User: The target is arsenate reductase from Rhodobacterales.

Target sequence: MIIYGLKTCDTCRKAAKALPGAVLRDVREAAVPQPILRAAHQQFGAALVNTRSTTWRTIPEDSRGGDPLELIAQYPAVMKRPLIDAGGTFYLGWGKDVQAALL

Starting antibody Fv: VH: QVQLVESGGGSVQPGRSLRLSCEASGFTFSAFDMHWVRQPPGKGLEWVSSIEAVDGSKAYADSVKGRFTISRDNARNSLYLQMNSLRLEDTAFYYCAKDEYDDDDDVVYFDYWGQGTLVTVSS VL: QSVLTQPPSASGTPGQRVTISCSGSSSNSDIDSVYWYQQLPGTAPKLLIYRDDKRASGVPDRFSGSRSGTSASLAISGLRSEDEADYYCAAMDDDNAGPGVFGTGTKVTVL

A model of the two together, with the target as the first chain:
């Protein structure tokens, strides 16, 4: 089980602590592999991108309409976190529904 | 320059209603979640309610759930709090607050606050 | 949850250092990242420190924050009369979906 997020993110650390054997992978240190990111985008669509982020607001408006996978690769902080790969089954965030499924 | 201006406070008897308004300027109002936070005179801060920008989802503190309704009008850059069935313990300054998103923590904090409007509930 | 405990008061003379603690409900649990608000007398709260130790725009460097294990701290060095205010820590709700939890507040008095 792999958790894609940030080591500074409290929610990502809470998820890693609650999931035995999970490995927290910091997306600023090592990017989400493109096949994983593509599969997550197929499942979550627009929800994978956090348009409320301060990083999103720094992206020139002309560039925001581009490929979401390219935007996340260039600006990792715009991906919603945590992205959890539980043996090929993906979860996004650490809300009650995700916790009910994984705990 | 971000500005938040509350209005609609006043003195009312228990069981009555008031409607608070907050007019926002200096930012794209429709892009940000908005919040109400209250402070009884001489006491601490208590979150009251939030409304999301994206889907209009609403949240309430247990102490006000079922009595208060948050709403927004993005065309008017306005946030509202309808307060029904007011109680003595609802006496407080009510602040409108703009959130900001912290990318590192994935958390929300309140970067700008209005001046507050006083609601007094007394018989 | 969801009580952040602060001392009710702190005081110092001009030029001294004052520290304010902020602790969660469990002494053995790590505290979430904290934010600090300053409320000058008769005014609304103002963001002072975000994400434990980052100063908001226009905040002097004599204000500093830290977080360690089970608690967070705000320090005011070189205390000045204009620092007389109420100070609140805040953190996210324990169930991660919450809008925020405020500390009990600390009144700082400059003697």

All structures and binding effects here are predictions from modelled interfaces, not measurements.

What does H:Y101->D do?

Advisor: It is predicted to impair binding. H:Y101, in CDR-H3, hydrogen-bonds to N50 and rests against R52 and S53 (H: and L: mark the antibody's heavy and light chains, unprefixed residues are the target's, and each chain is numbered sequentially). With aspartate, the mutant has no reliable pose. A negative charge might seem to suit R52, but it probably cannot replace the ring's broad surface. The starting design remains the template.

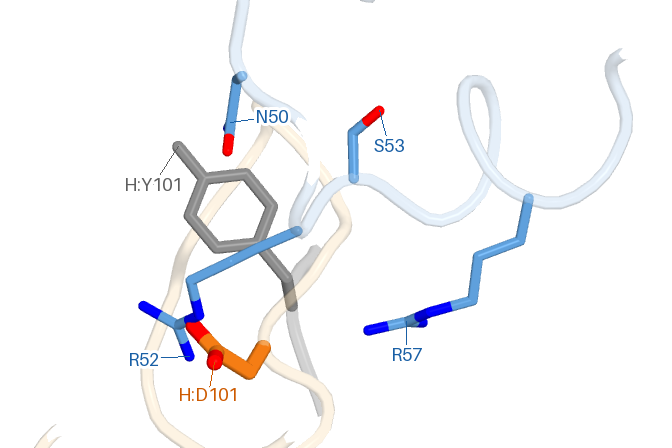
H:Y101->D overlaid on the earlier pose, with the old side chain gray, the new one orange, and target residues N50, R52, S53 and R57 blue. Each close-up shows one of several predicted models, with close polar atoms joined by dashes; the text follows the consensus of the predictions, so the two can differ.

User: What about H:D105->E, further along that loop?

Advisor: This substitution is predicted to be damaging, and it is dropped. H:D105 sits close to the like-charged D10. Glutamate keeps that charge on a longer arm, so it plausibly leaves the repulsion unrelieved, though the mutant's pose is too uncertain to tell.

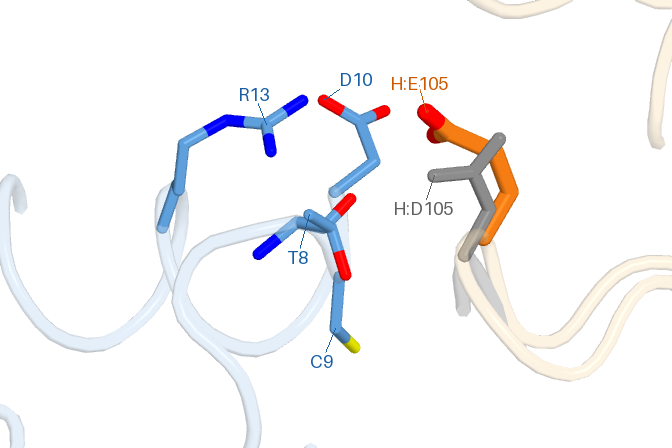
H:D105->E with target T8, C9, D10 and R13.

User: And H:D103->K together with H:D104->E?

Advisor: The pair is predicted to impair binding, so the template stands. H:D103 hydrogen-bonds to the side chains and backbone of T54 and T55, while its own backbone bonds to R81. H:D104 forms a salt bridge with R28 and uses its backbone to bond to T8 and C9. The mutant finds no dependable pose. Either reversing the first charge or lengthening the second side chain could upset this network.

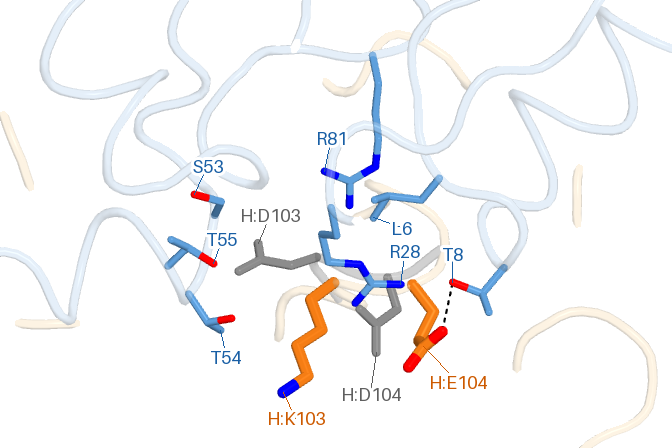
H:D103->K and H:D104->E among target T8, R28, T54, T55 and R81.

User: How does H:D105->T with L:N96->D fare?

Advisor: It is predicted to improve binding greatly, and becomes the template. H:T105 makes a backbone-to-backbone hydrogen bond with D10, where the aspartate had put a like charge. In CDR-L3, L:N96 had no steady contact and L:D96 only grazes G95, while L:M92 now packs against D10. Relief of the repulsion is the likeliest explanation, although this mutant cannot separate the substitutions.

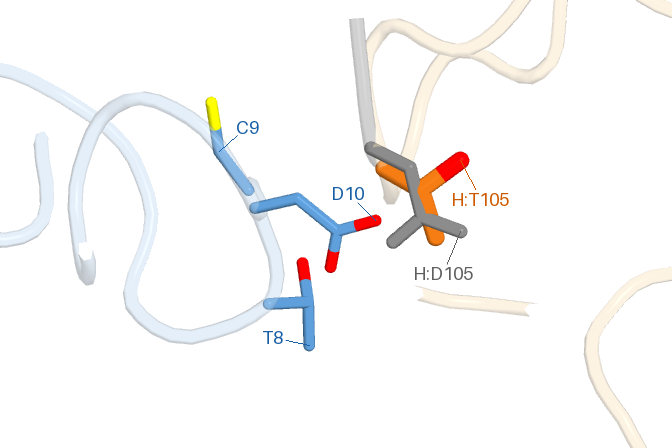
H:D105->T beside target T8, C9 and D10.

User: What happens with H:E52->Q and H:T105->I?

Advisor: Together they are predicted to be damaging, and neither is kept. H:E52, in CDR-H2, lightly touches R52, and glutamine loses that contact. H:I105 retains the backbone bond to D10 and adds packing on T8, but L:M92 no longer packs against D10. The bulkier isoleucine may shift its neighbours, or the lost charge may matter; the contacts do not settle which.

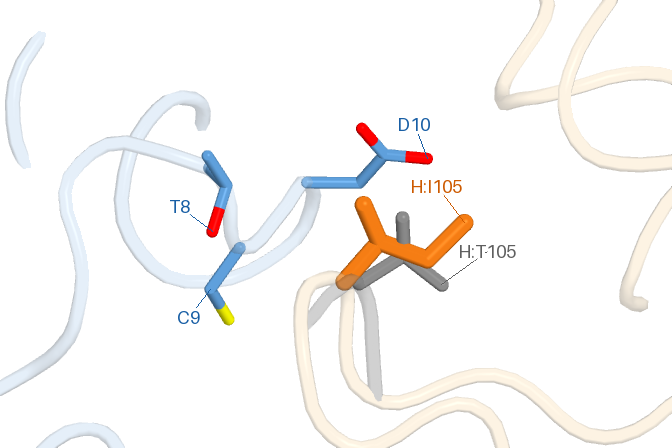
H:T105->I beside target T8, C9 and D10.

User: And H:D33->Q with H:Y101->F?

Advisor: These are predicted to be tolerated, with no gain, so the template is unchanged. In CDR-H1, the salt bridge from H:D33 to R52 becomes a hydrogen bond. H:F101 gives up the bond to N50, but still lies against R52 and S53 and makes a backbone bond to T54. L:M92 loses its packing on D10. Set beside the aspartate mutant, this suggests that the ring at H:101 matters more than its hydroxyl.

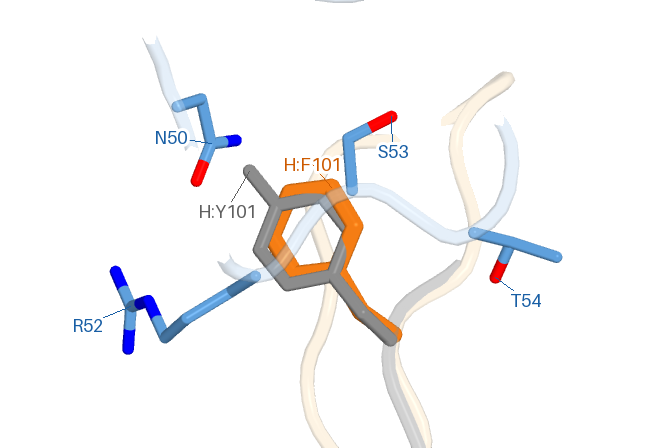
H:Y101->F with target N50, R52, S53 and T54.

User: What do H:V54->L and H:D103->N do?

Advisor: They are predicted to impair binding severely and are discarded. H:V54, in CDR-H2, packs against T51, which leucine only brushes. H:N103 keeps hydrogen bonds to T55 and R81, but loses those to S53, T54 and the backbone of T54 and T55. A carboxylate accepts hydrogen bonds through both oxygens and suits a cluster of hydroxyls and backbone NH groups, so a neutral amide is probably a poor stand-in. The leucine may share the blame.

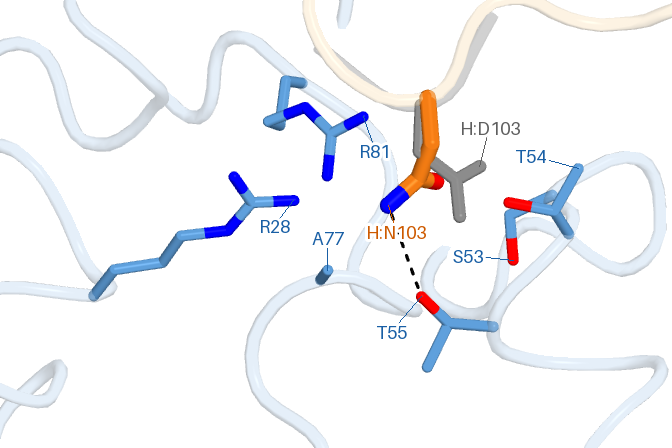
H:D103->N with target S53, T54, T55 and R81.

User: How about H:D103->A with H:D104->N?

Advisor: A large loss of binding is predicted, and the template stays. Alanine has no side-chain oxygens to bond with S53, T54 and T55, and asparagine lacks the charge for a salt bridge with R28. No convincing pose emerges, which fits the idea that these aspartates anchor the loop, without revealing which matters more.

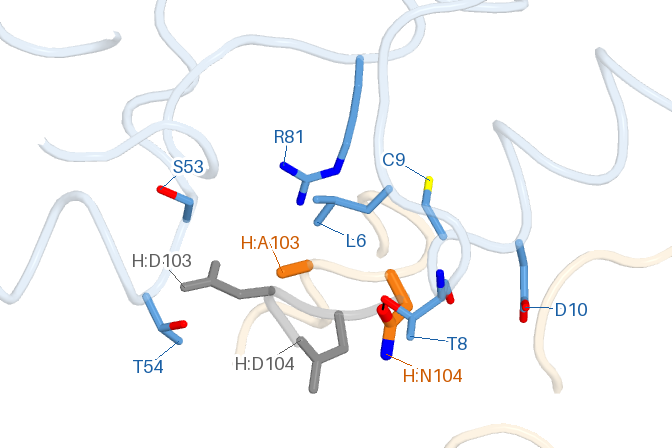
H:D103->A and H:D104->N among target T8, C9, S53, T54 and R81.

User: What does a charge reversal, H:E52->R, do?

Advisor: It is predicted to leave binding about the same, and is not adopted. Where glutamate just touched the target's R52, H:R52 packs against it, and L:M92 loses its packing on D10. Arginines can stack their flat ends, which may offset the repulsion. A negative charge at H:52 therefore looks dispensable in this template.

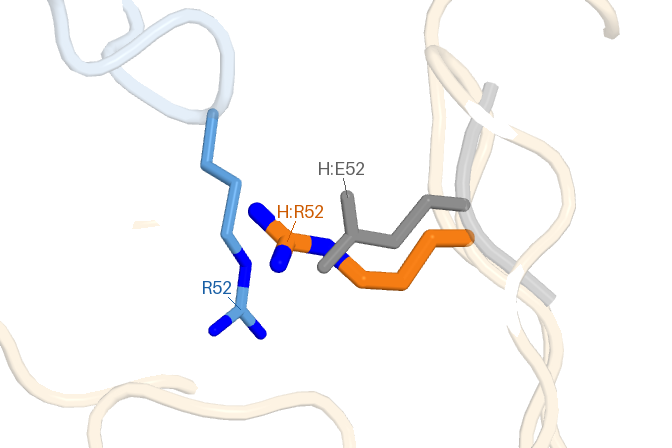
H:E52->R next to target R52.

User: And H:D104->I with H:V107->P?

Advisor: That combination is predicted to be very damaging and is rejected. Isoleucine cannot replace the salt bridge from H:D104 to R28. H:V107 only skims D10, but proline restricts the backbone and could distort CDR-H3. With no trustworthy pose for the mutant, both explanations remain open.

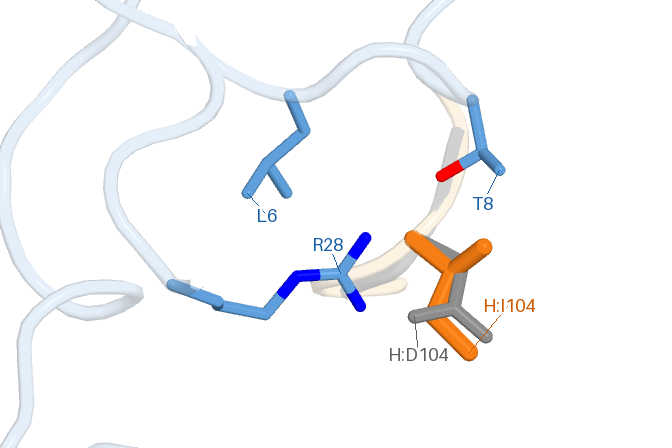
H:D104->I near target L6, T8 and R28.

User: What about H:A31->L and H:D33->T in CDR-H1?

Advisor: This mutant is predicted to improve binding, and it is the new template. H:A31 hardly reaches R57, whereas leucine packs against both R57 and R64. H:T33 gives up the salt bridge to R52 and keeps only a slight contact. Arginine's hydrocarbon stem offers a surface for a nonpolar side chain, so the added packing plausibly outweighs the lost bridge, though neither substitution is tested alone.

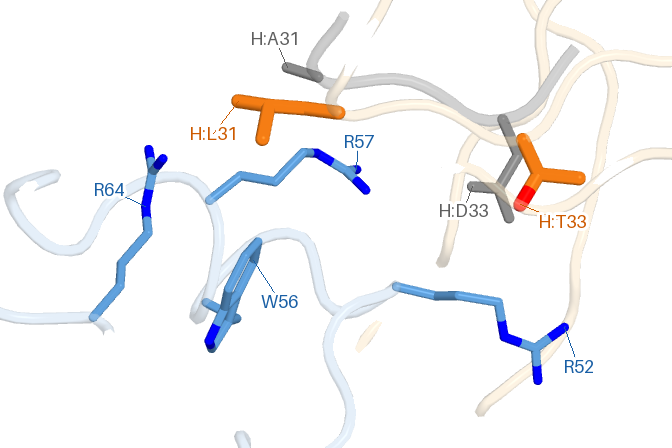
H:A31->L and H:D33->T with target R52, W56, R57 and R64.

User: What is the effect of L:D96->L?

Advisor: It is predicted to be tolerated, without displacing the template. L:D96 hydrogen-bonds to the backbone of G95 in the current model, and leucine makes no lasting contact. That bond seems to be worth little, which suggests that the earlier large gain owed more to H:D105->T than to L:N96->D.

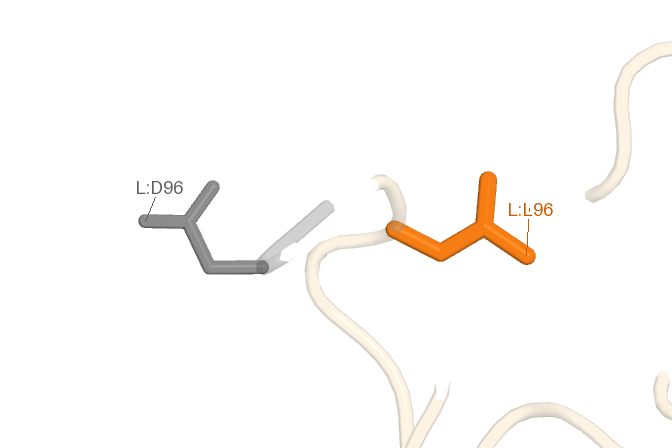
L:D96->L with the old binder overlaid on the new pose and no target residue near enough to draw.

User: And L:M92->E with L:D93->Y, in the same loop?

Advisor: Predicted binding hardly changes, so neither is carried forward. L:M92 grazes T11 and K14, and glutamate grazes only K14. L:D93 also just touches K14, while L:Y93 bonds to it through its own backbone. Nearby, L:D96 gains a hydrogen bond to the backbone of K96, but L:D94 loses a salt bridge to K14. These exchanges appear to cancel.

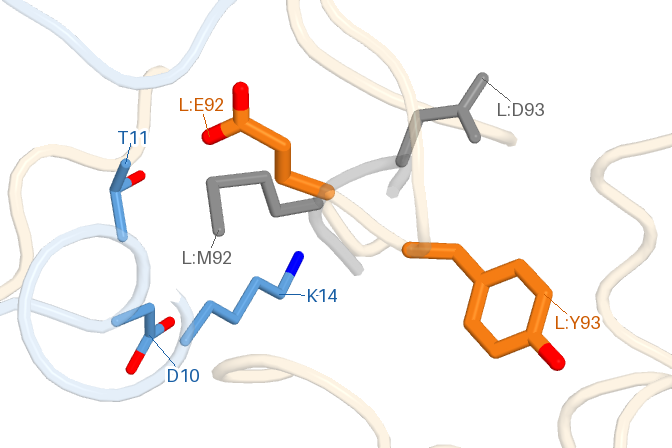
L:M92->E and L:D93->Y near target D10, T11 and K14.

User: What if L:D93->Y is paired with H:T105->V?

Advisor: The pair is predicted to be neutral, and the template holds. L:Y93 touches K14 only lightly, as the aspartate did. Valine resembles threonine in shape and keeps the backbone bond to D10. The hydroxyl at H:105 thus seems unnecessary, and being small and uncharged may be what counts.

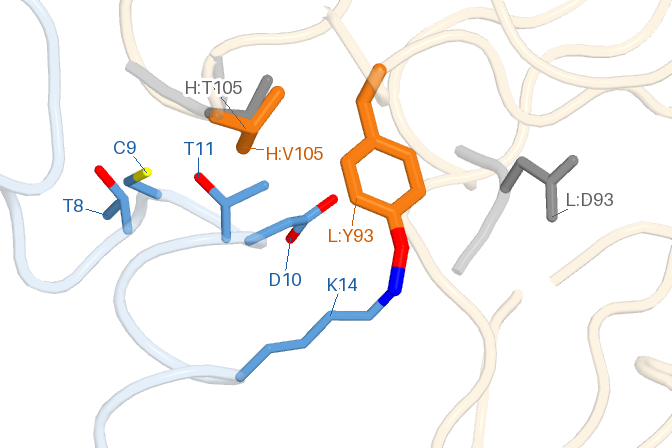
H:T105->V and L:D93->Y with target T8, C9, D10, T11 and K14.

User: How does H:D103->K with H:T105->D turn out?

Advisor: It is predicted to impair binding sharply and is set aside. Lysine cannot accept the hydrogen bonds that H:D103 receives from S53, T54 and T55, and it would bring a positive charge near R81. H:D105 restores the acid that sat beside D10. Both are plausible liabilities, but the pose is too uncertain to divide the loss between them.

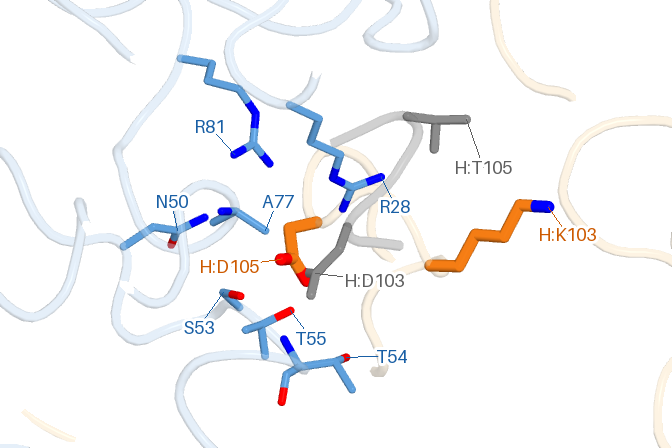
H:D103->K and H:T105->D overlaid on the earlier pose, with target S53, T54, T55 and R81.

User: What does L:D95->S do?

Advisor: This substitution is predicted to be tolerated but brings no benefit, and is not kept. L:D95 has no steady contact, and serine merely brushes W94, G95 and K96. This part of CDR-L3 seems too loosely engaged for the change to count.

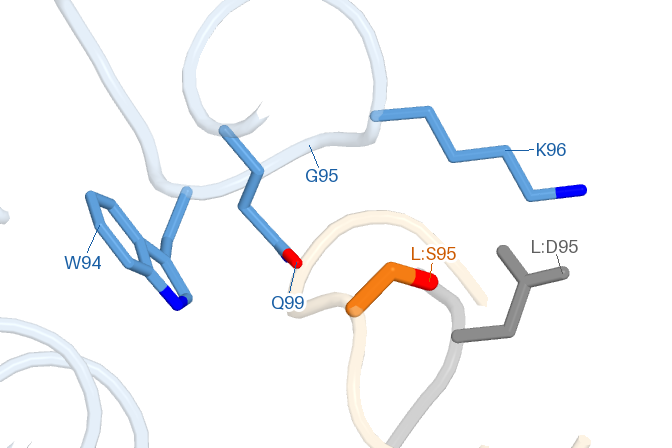
L:D95->S near target W94, G95 and K96.

User: And H:D99->E?

Advisor: It is predicted to be advantageous, and joins the template. H:D99, in CDR-H3, formed a salt bridge with R52 in the starting design but has no steady contact in the current one. Glutamate regains that bridge, presumably because its extra methylene gives it the reach. H:D103 loses its hydrogen bond to S53, apparently an affordable cost.

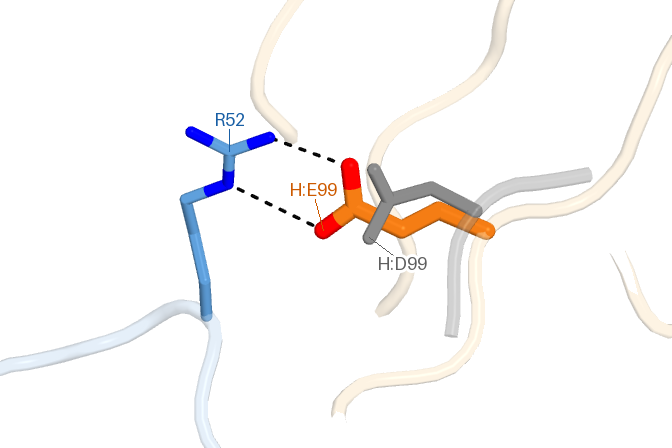
H:D99->E next to target R52.

User: Which design is best overall, and what does this target want from a binder?

Advisor: The best is this latest template, carrying H:A31->L, H:D33->T, H:D99->E, H:D105->T and L:N96->D. Its modelled interface is confident, and it is predicted to bind far better than the starting design.

Final sequence: VH: QVQLVESGGGSVQPGRSLRLSCEASGFTFSLFTMHWVRQPPGKGLEWVSSIEAVDGSKAYADSVKGRFTISRDNARNSLYLQMNSLRLEDTAFYYCAKEEYDDDTDVVYFDYWGQGTLVTVSS VL: QSVLTQPPSASGTPGQRVTISCSGSSSNSDIDSVYWYQQLPGTAPKLLIYRDDKRASGVPDRFSGSRSGTSASLAISGLRSEDEADYYCAAMDDDDAGPGVFGTGTKVTVL

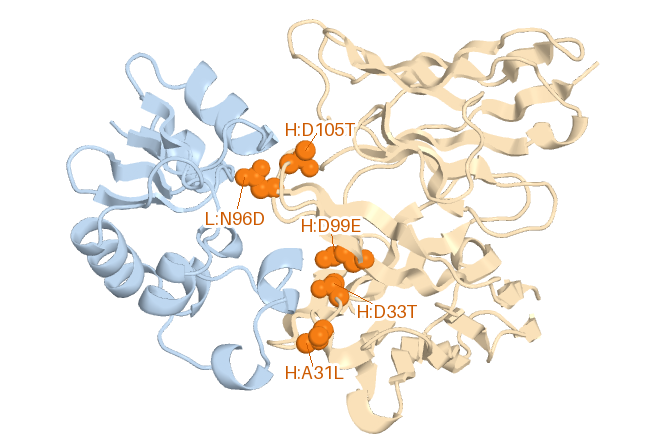
The final complex, with the target pale blue, the binder pale orange and side chains that differ from the start as orange spheres.

The predictions favor an acidic CDR-H3 whose charges meet specific partners: H:E99 with R52, H:E100 with R57, H:D104 with R28 and H:D106 with R81, plus H:D103 hydrogen-bonded to T54 and T55. H:E100 and H:D106 are never varied, so their importance rests on contacts alone. Every mutant that alters H:D103 or H:D104 is predicted to lose binding, though always with a second substitution present, so aspartate is the safest choice at both.

They also favor an aromatic ring at H:101 against R52 and S53, and a small neutral residue, threonine or valine, at H:105 beside D10. Nonpolar packing appears useful too, with leucine at H:31 against W56, R57 and R64, and valine at H:54 against T51 and W56. H:33, H:52 and the tested CDR-L3 positions look more permissive.

The changes to avoid, on these predictions, are an acid at H:105, an aspartate in place of the ring at H:101, and any disturbance of the H:D103 and H:D104 pair. Isoleucine at H:105, glutamine at H:52, leucine at H:54 and proline at H:107 remain suspect, since each appears only in a damaging double mutant.